Side-chain swaps in a nanobody against a NusG-like protein

The target was a NusG-like N-terminal domain-containing protein from Mycoplasmatota: MENEMKWYMVTTIRGKEEKVVESLKNRVVSESLEEVISEFKVAMVPHITPSGKFKERNMFPGYIFVKMVMTNEAWFIVSCWIIRSKNKTYTSF

Starting nanobody binder, numbered sequentially rather than by an antibody scheme: QVQLVESGGGLVQAGDSLRLSCAASGRTSSNYLTGWFRQALGKEREFVAVISSSGSFTYYTDSVKGRFTISRDNAKNTVYLQMNSLKPEDTAVYYCARIDPYITPGGMITVEVAYWGQGTQVTVSS

Structure prediction before any mutation:
């Protein structure tokens, strides 16, 4: 078990990355796990269309980034969220 | 190799209880999850509950919280789903699953369902 805070890529269902981050953040707060799961990111970068409109593009579709200490609690919650995000399409690899 | 055998399904009345069992055989690793999923006729398979290999952590889908309890007996290598206050909406084939979280060399966390059981039917009449 590592005691160091590190960034991890976590798989999720493509197209729902921001929703997954929002729900995971809320669960971490409700479980009082902020000490071990501290940051959440979707790798969005700005993209300007030919018409000049601002849009954001996900550079890693199907993944989110979580900064955490690899404790059993953090491991379990993240694993549950991966399972939860894939619930209605069968759990797959 | 791991084999999972579910038992304990049946036909019951609304409000009744049932206890499902998932007996695992074969080699086990540390740091895995055992879960229950269910599939009603004409519907997609859905998550019900999961327990860590130590039994220290559990998680339930919202529709079963307070009614279902997942537990394990590691001496018997068996996971249980105690289903109380059953409703007709709980009617489904219940599958046991071994779920293996892992970290790739690049630091990616993912999960796989490594093994599925064959399923056990639960039918709840009103």
């Amino acid at each position: 078990m590592e005691n160091e805070m590190k960034w991890y890529m976590v798989t999720t269902i493509r197209g729902k990355e921001e929703k997954v981050v929002e729900s995971l953040k809320n669960r971490v707060v409700s479980e009082s796990l902020e000490e071990v799961i501290s940051e959440f990111k979707v790798a969005m970068v700005p993209h300007i269309t030919p018409s000049g409109k601002f849009k954001e593009r996900n550079m890693f579709p199907g993944y989110i980034f979580v900064k955490m200490v690899m404790t059993n609690e953090a491991w379990f919650i993240v694993s549950c969220w991966i399972i939860r995000s894939k619930n209605k399409t069968y759990t797959s690899f | 190799q791991v084999q999972l055998v579910e038992s304990g399904g049946g036909l019951v009345q609304a409000g009744d209880s049932l206890r499902l069992s998932c007996a695992a055989s074969g080699r086990t690793s540390s740091n895995y999850l055992t879960g229950w999923f269910r599939q009603a006729l004409g519907k997609e398979r859905e998550f019900v509950a999961v327990i860590s290999s130590s039994g220290s952590f559990t998680y339930y889908t919202d529709s079963v919280k307070g009614r279902f309890t997942i537990s394990r007996d590691n001496a018997k290598n068996t996971v249980y789903l105690q289903m109380n206050s059953l409703k007709p909406e709980d009617t489904a084939v219940y599958y046991c699953a071994r779920i293996d979280p892992y970290i790739t060399p690049g630091g990616m966390i993912t999960v796989e369902v490594a093994y599925w059981g064959q399923g056990t039917q639960v039918t709840v009449s009103s």

All structures and effects on binding here were computed, and none was tested by experiment.

Against the starting design, the first baseline, the Y59K and E112D variant lost on predicted affinity. It could not be placed reliably on the target. Binder Tyr59 in CDR2 had touched target Arg27, Phe76, Cys80, Trp81 and Arg84, while Glu112 in CDR3 had no consistent partner. Trading a broad ring for a positive charge near two arginines seemed the likelier cause.

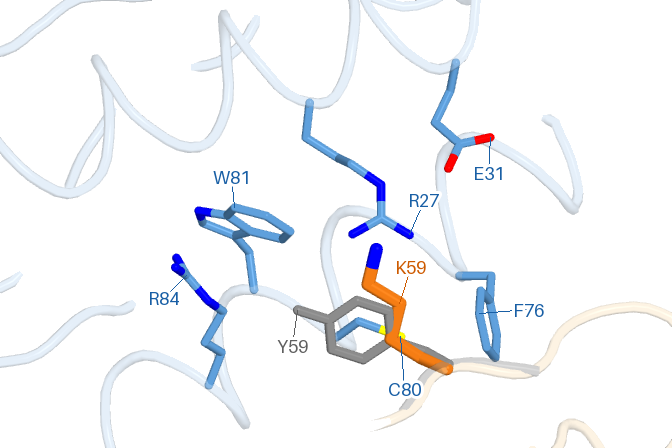
Y59K overlaid on the earlier pose near target Arg27, Phe76, Trp81 and Arg84, with the old side chain gray, the new one orange and target residues blue. Throughout, dashed lines are the polar contacts of just the one model drawn; the discussion ignores those that don't recur across predictions.

The binder bearing S52A and G107S was predicted to underperform the baseline, and its position on the target was uncertain. Ser52 in CDR2 had rested against target Phe76, and Gly107 in CDR3 had made a backbone hydrogen bond with target Met9. Either swap could have been responsible.

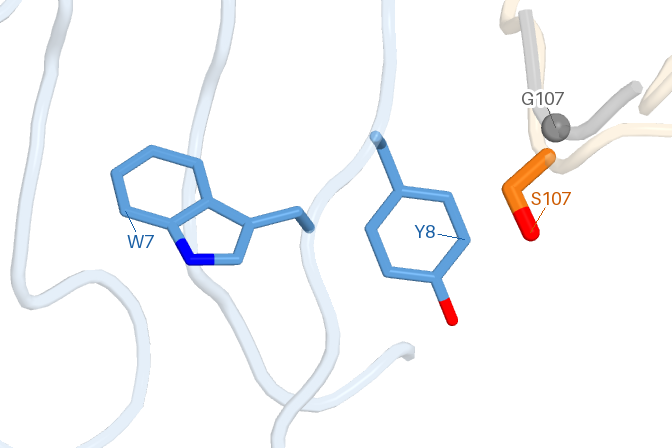
G107S beside target Trp7 and Tyr8.

If F57V and M108Y were made, binding would probably be compromised. No dependable complex emerged. Phe57 in CDR2 had contacted target Phe76, and Met108 in CDR3 had lain across target Met9, Thr11 and Tyr63. Valine may have been too short or tyrosine too bulky.

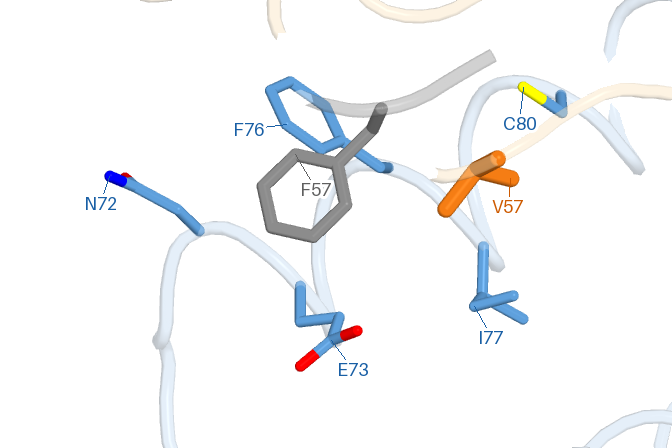
F57V near target Glu73, Phe76 and Ile77.

Against the baseline, the V50Y and I99G variant lost on modeled affinity, with no well-defined binding mode. Val50 in CDR2 and Ile99 in CDR3 had met Phe76 and Ile83, respectively, on the target's helical face. Tyrosine may have crowded one hydrophobic contact while glycine removed the other.

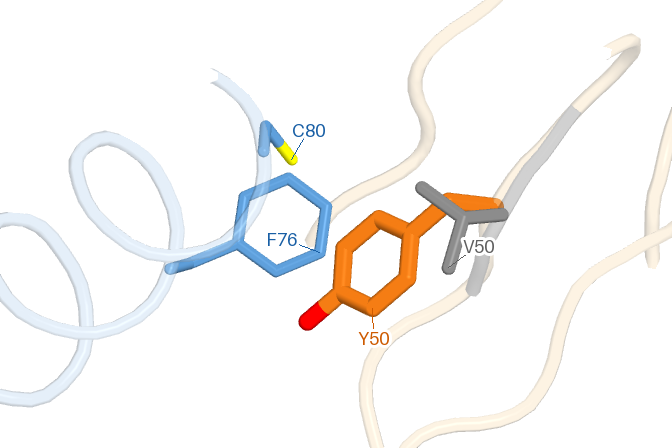
V50Y overlaid on the earlier pose beside target Phe76 and Cys80.

The binder bearing I51H and I109Q underperformed the baseline in the prediction and found no convincing placement. Ile51 in CDR2 had only grazed target Phe76. Ile109 in CDR3, however, had sat among target Tyr8, Val10, Met70, Val78 and Ile82, with backbone hydrogen bonds to Met9 and Thr11. A polar amide in that hydrophobic pocket was the stronger suspect.

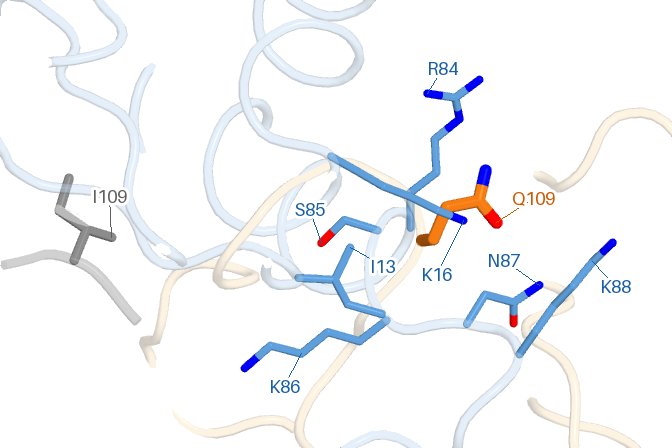
I109Q overlaid on the earlier pose, with target Ile13, Lys16, Arg84 and Lys86 among the residues drawn.

If F57L and M108I were made, binding would probably be greatly improved. Binder Leu57 kept the contact with target Phe76, and Ile108 kept target Met9 and Tyr63 but released Thr11. Elsewhere, binder Phe37 and Val113 reached target Tyr90, and Trp116 reached target Phe93. The two aliphatic side chains may have let the nanobody seat more fully, though their contributions could not be separated. This variant became the baseline.

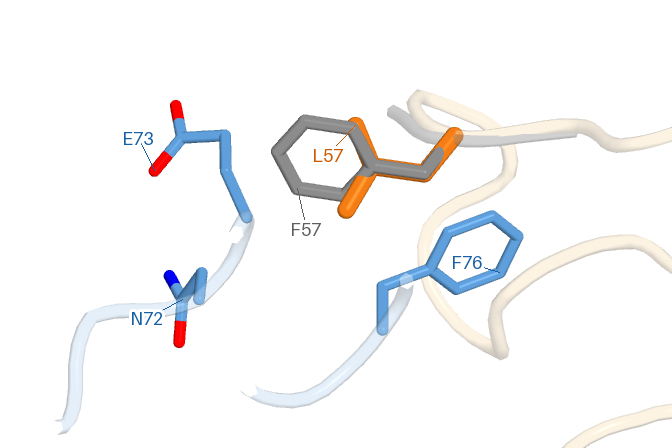
F57L beside target Asn72, Glu73 and Phe76.

Against the new baseline, the I109D variant lost heavily on predicted affinity and yielded no trustworthy complex. Binder Ile109 had been filling the space among target Tyr8, Val10, Trp75 and Val78. This single swap pointed to the high cost of burying a carboxylate among nonpolar side chains.

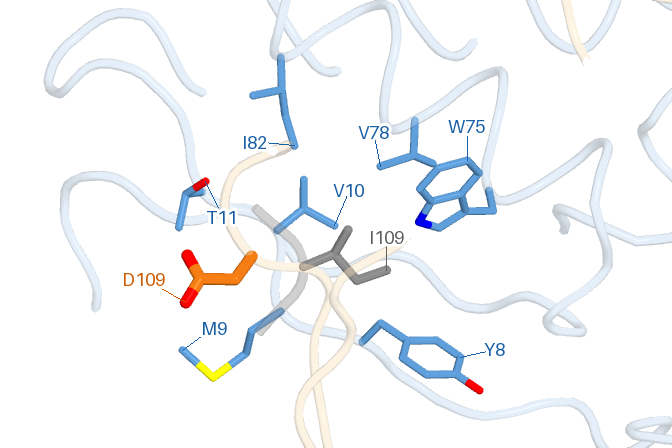
I109D among target Tyr8, Val10, Trp75 and Val78.

The binder bearing I99F was predicted to outperform the baseline. Phe99 kept the CDR3 contact with target Ile83 and added target Tyr90. Binder Val111 gained a backbone hydrogen bond to that tyrosine and Arg45 touched target Thr91, while Phe37 left Tyr90 and Phe47 lost its backbone bond to target Asn87. The larger ring apparently bridged two hydrophobic neighbors, and I99F was carried forward.

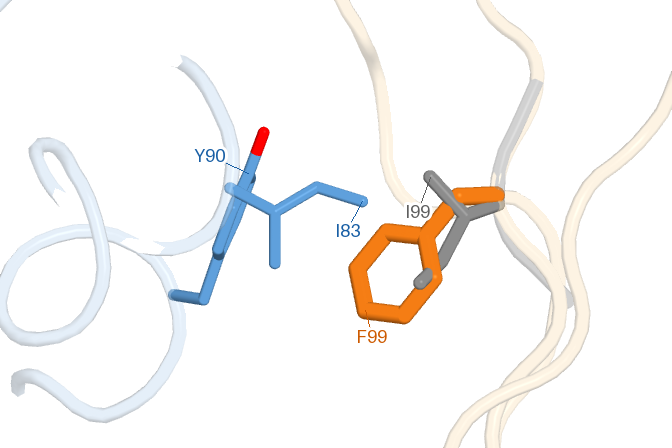
I99F beside target Ile83 and Tyr90.

If G107S and I109V were made, binding would probably be severely compromised. Both CDR3 positions kept their backbone bonds, and Ser107 added contact with target Tyr8. Val109 still touched target Tyr8 and Val10 but no longer Trp75, Val78 or Ile82, and binder Tyr59 lost target Arg27 and Trp81. An underfilled pocket was a plausible reason, although serine could have contributed.

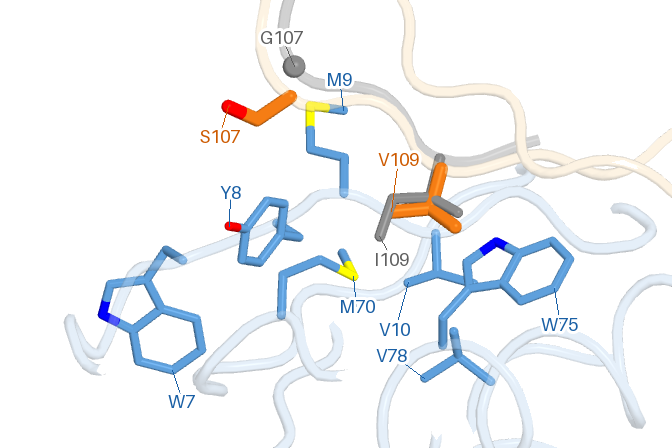
I109V and G107S near target Tyr8, Val10, Trp75 and Val78.

Against the baseline, the L33V and V50T variant lost by a wide margin on computed affinity. Val33 in CDR1 kept target Phe76 and added Trp75, while position 50 in CDR2 exchanged target Cys80 for Phe76 and Ile83. The nanobody shifted, and its Tyr59 lost target Arg27 and Phe76. A shorter side chain and a more polar one may together have unsettled the fit on this nonpolar face.

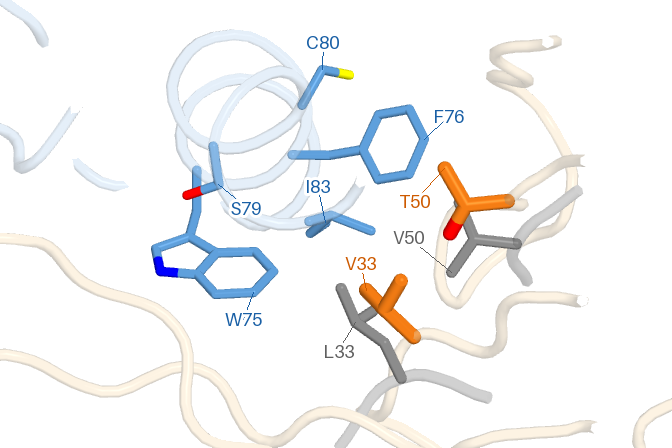
L33V and V50T near target Trp75, Phe76, Cys80 and Ile83.

The binder bearing I109P was predicted to underperform the baseline by far, and no reliable bound arrangement appeared. Ile109 had both filled the pocket and paired with the backbone of target Met9 and Thr11. Proline lacks an amide hydrogen and fits poorly into paired strands, so it likely disrupted both roles.

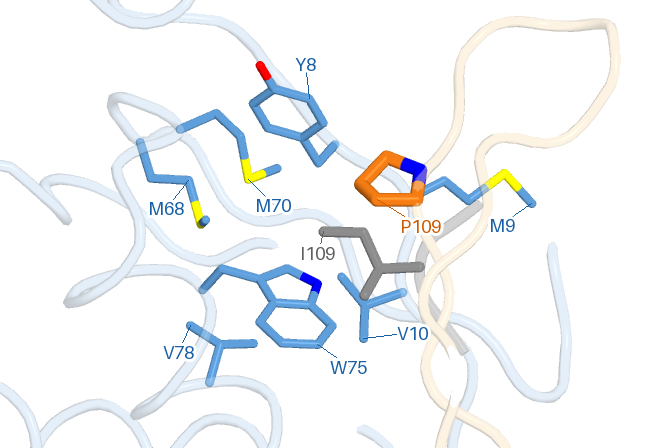
I109P near target Tyr8, Met9, Val10 and Trp75.

If F99A and V111W were made, binding would probably be badly compromised. In CDR3, Ala99 lost target Tyr90 and only brushed Ile83. Trp111 gave up target Ile82 and the bond to Tyr90, reaching Trp75 and Phe76 and hydrogen bonding to Ser79 and Arg84. The binder moved, taking its Tyr59 off target Arg27 and Phe76. The new contacts apparently did not make up for the altered seating.

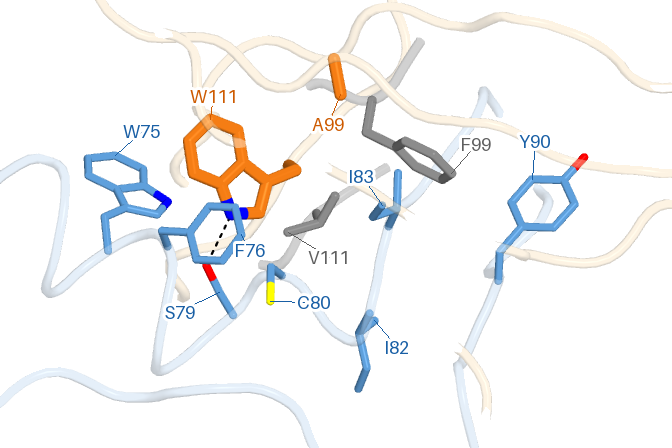
V111W and F99A near target Trp75, Ser79, Ile83 and Tyr90.

Against the baseline, the F99L and G107R variant won on predicted affinity. Binder Leu99 held target Ile83 but let go of Tyr90. Arg107 kept the backbone pairing with target Met9, lay against Lys6 and Tyr8, and hydrogen bonded to the backbone of Trp7. Binder Phe47 also gained target Arg84, and Val50 regained Phe76. Arginine's reach along the strand may have helped, but neither swap was tested alone. Both entered the baseline.

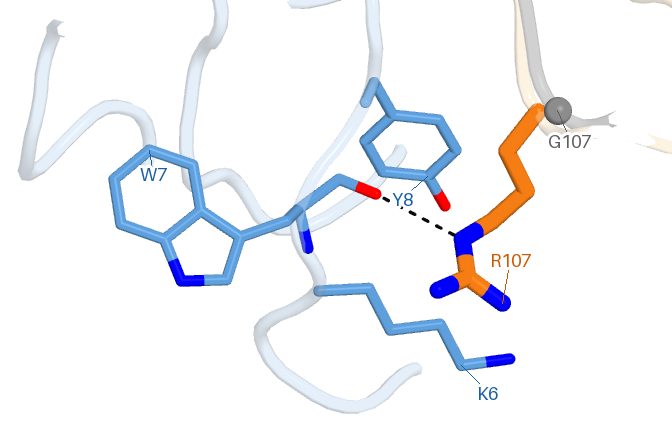
G107R beside target Lys6, Trp7 and Tyr8.

The binder bearing L33D and I109L fell far short of the baseline in predicted binding. Asp33 in CDR1 remained against target Phe76, putting a charge beside a nonpolar ring. Leu109 gained target Met70 but lost Val78, Ile82 and the backbone bond to Thr11. The salt bridge from binder Glu44 to target Lys88 also disappeared. Either the charge or leucine's different branching could have been to blame.

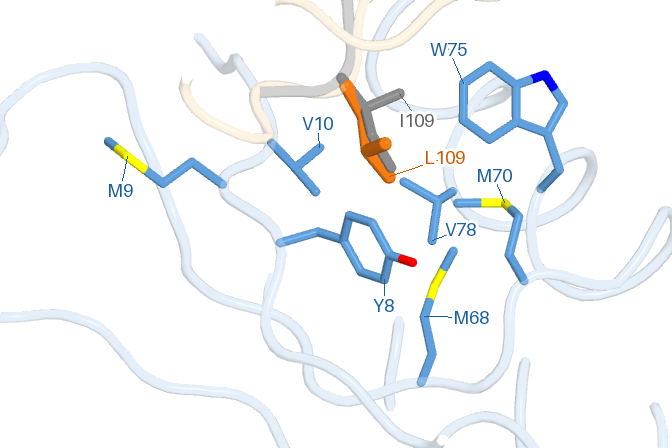
I109L among target Tyr8, Val10, Met70 and Trp75.

If L57I and I109W were made, binding would probably be greatly weakened. Ile57 in CDR2 still met target Phe76. Trp109 kept isoleucine's partners and added target Met68, Met70 and a hydrogen bond to Ser79. In the framework, however, Phe37 lost target Ile83 and Glu44 lost target Lys88. The local contacts did not explain the result, though the bulky indole may have disturbed the wider fit.

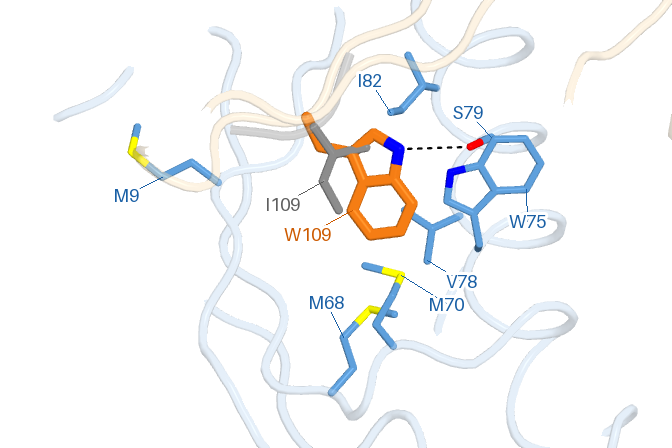
I109W among target Met68, Met70, Trp75 and Ser79.

Against the baseline, the T110I variant lost heavily on modeled affinity. Thr110 in CDR3 had touched and hydrogen bonded to target Thr11, whereas isoleucine made no lasting contact. Binder Ile109 also lost target Val10, and Arg45 lost its backbone bond to target Asn87. The threonine hydroxyl probably helped hold the loop against the strand.

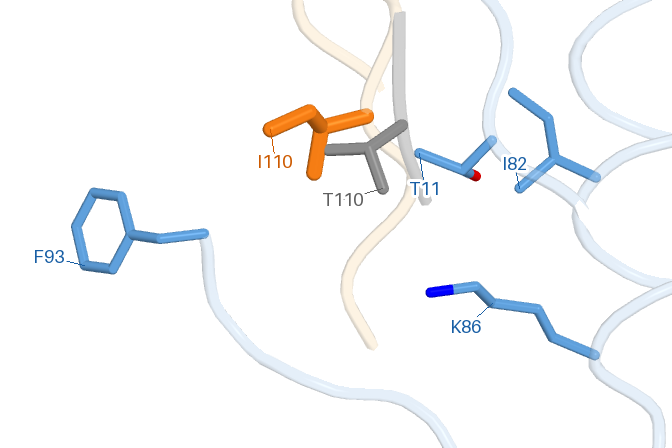
T110I near target Thr11, Ile82 and Lys86.

The best design overall carried F57L, I99L, G107R and M108I. It had a confidently modeled interface and was predicted to bind far better than the start: QVQLVESGGGLVQAGDSLRLSCAASGRTSSNYLTGWFRQALGKEREFVAVISSSGSLTYYTDSVKGRFTISRDNAKNTVYLQMNSLKPEDTAVYYCARLDPYITPGRIITVEVAYWGQGTQVTVSS

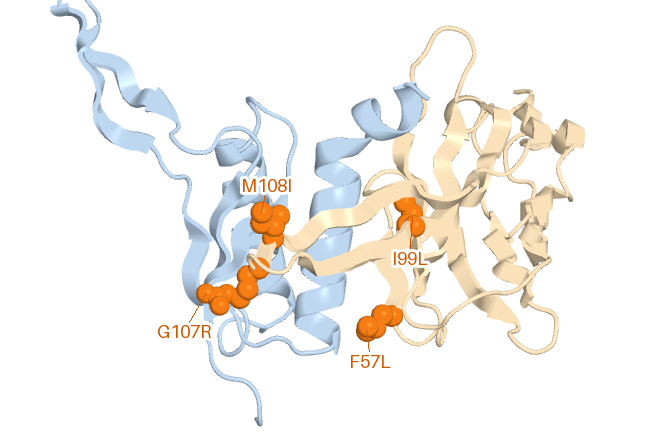
The final complex, with the target pale blue, the binder pale orange and the side chains changed from the start as orange spheres.

The predictions favored a CDR3 that paired its backbone with target Met9 and Thr11 and placed Ile109 in the hydrophobic pocket between strand and helix. Every variant replacing that isoleucine fared worse, though only aspartate and proline were tried alone. Around it, the preferred binder residues were a long Arg107 along target Lys6 to Tyr8, a nonpolar Ile108 over target Met9 and Tyr63, and a hydroxyl-bearing Thr110 facing target Thr11.

On the target's helical face, the models favored hydrophobic cover: binder Leu33, Val50 and Leu57 around Phe76, a sizable leucine or phenylalanine at 99 against Ile83, and a compact Val111 nearby. Binder Tyr59 spanned target Arg27 through to Arg84, while the framework contributed Phe37 and Phe47 on target Ile83 and Glu44 paired with target Lys88. The predictions argued against burying charge, breaking the strand pairing, removing the hydroxyl at 110, or adding bulk at 109 or 111 merely to gain contacts.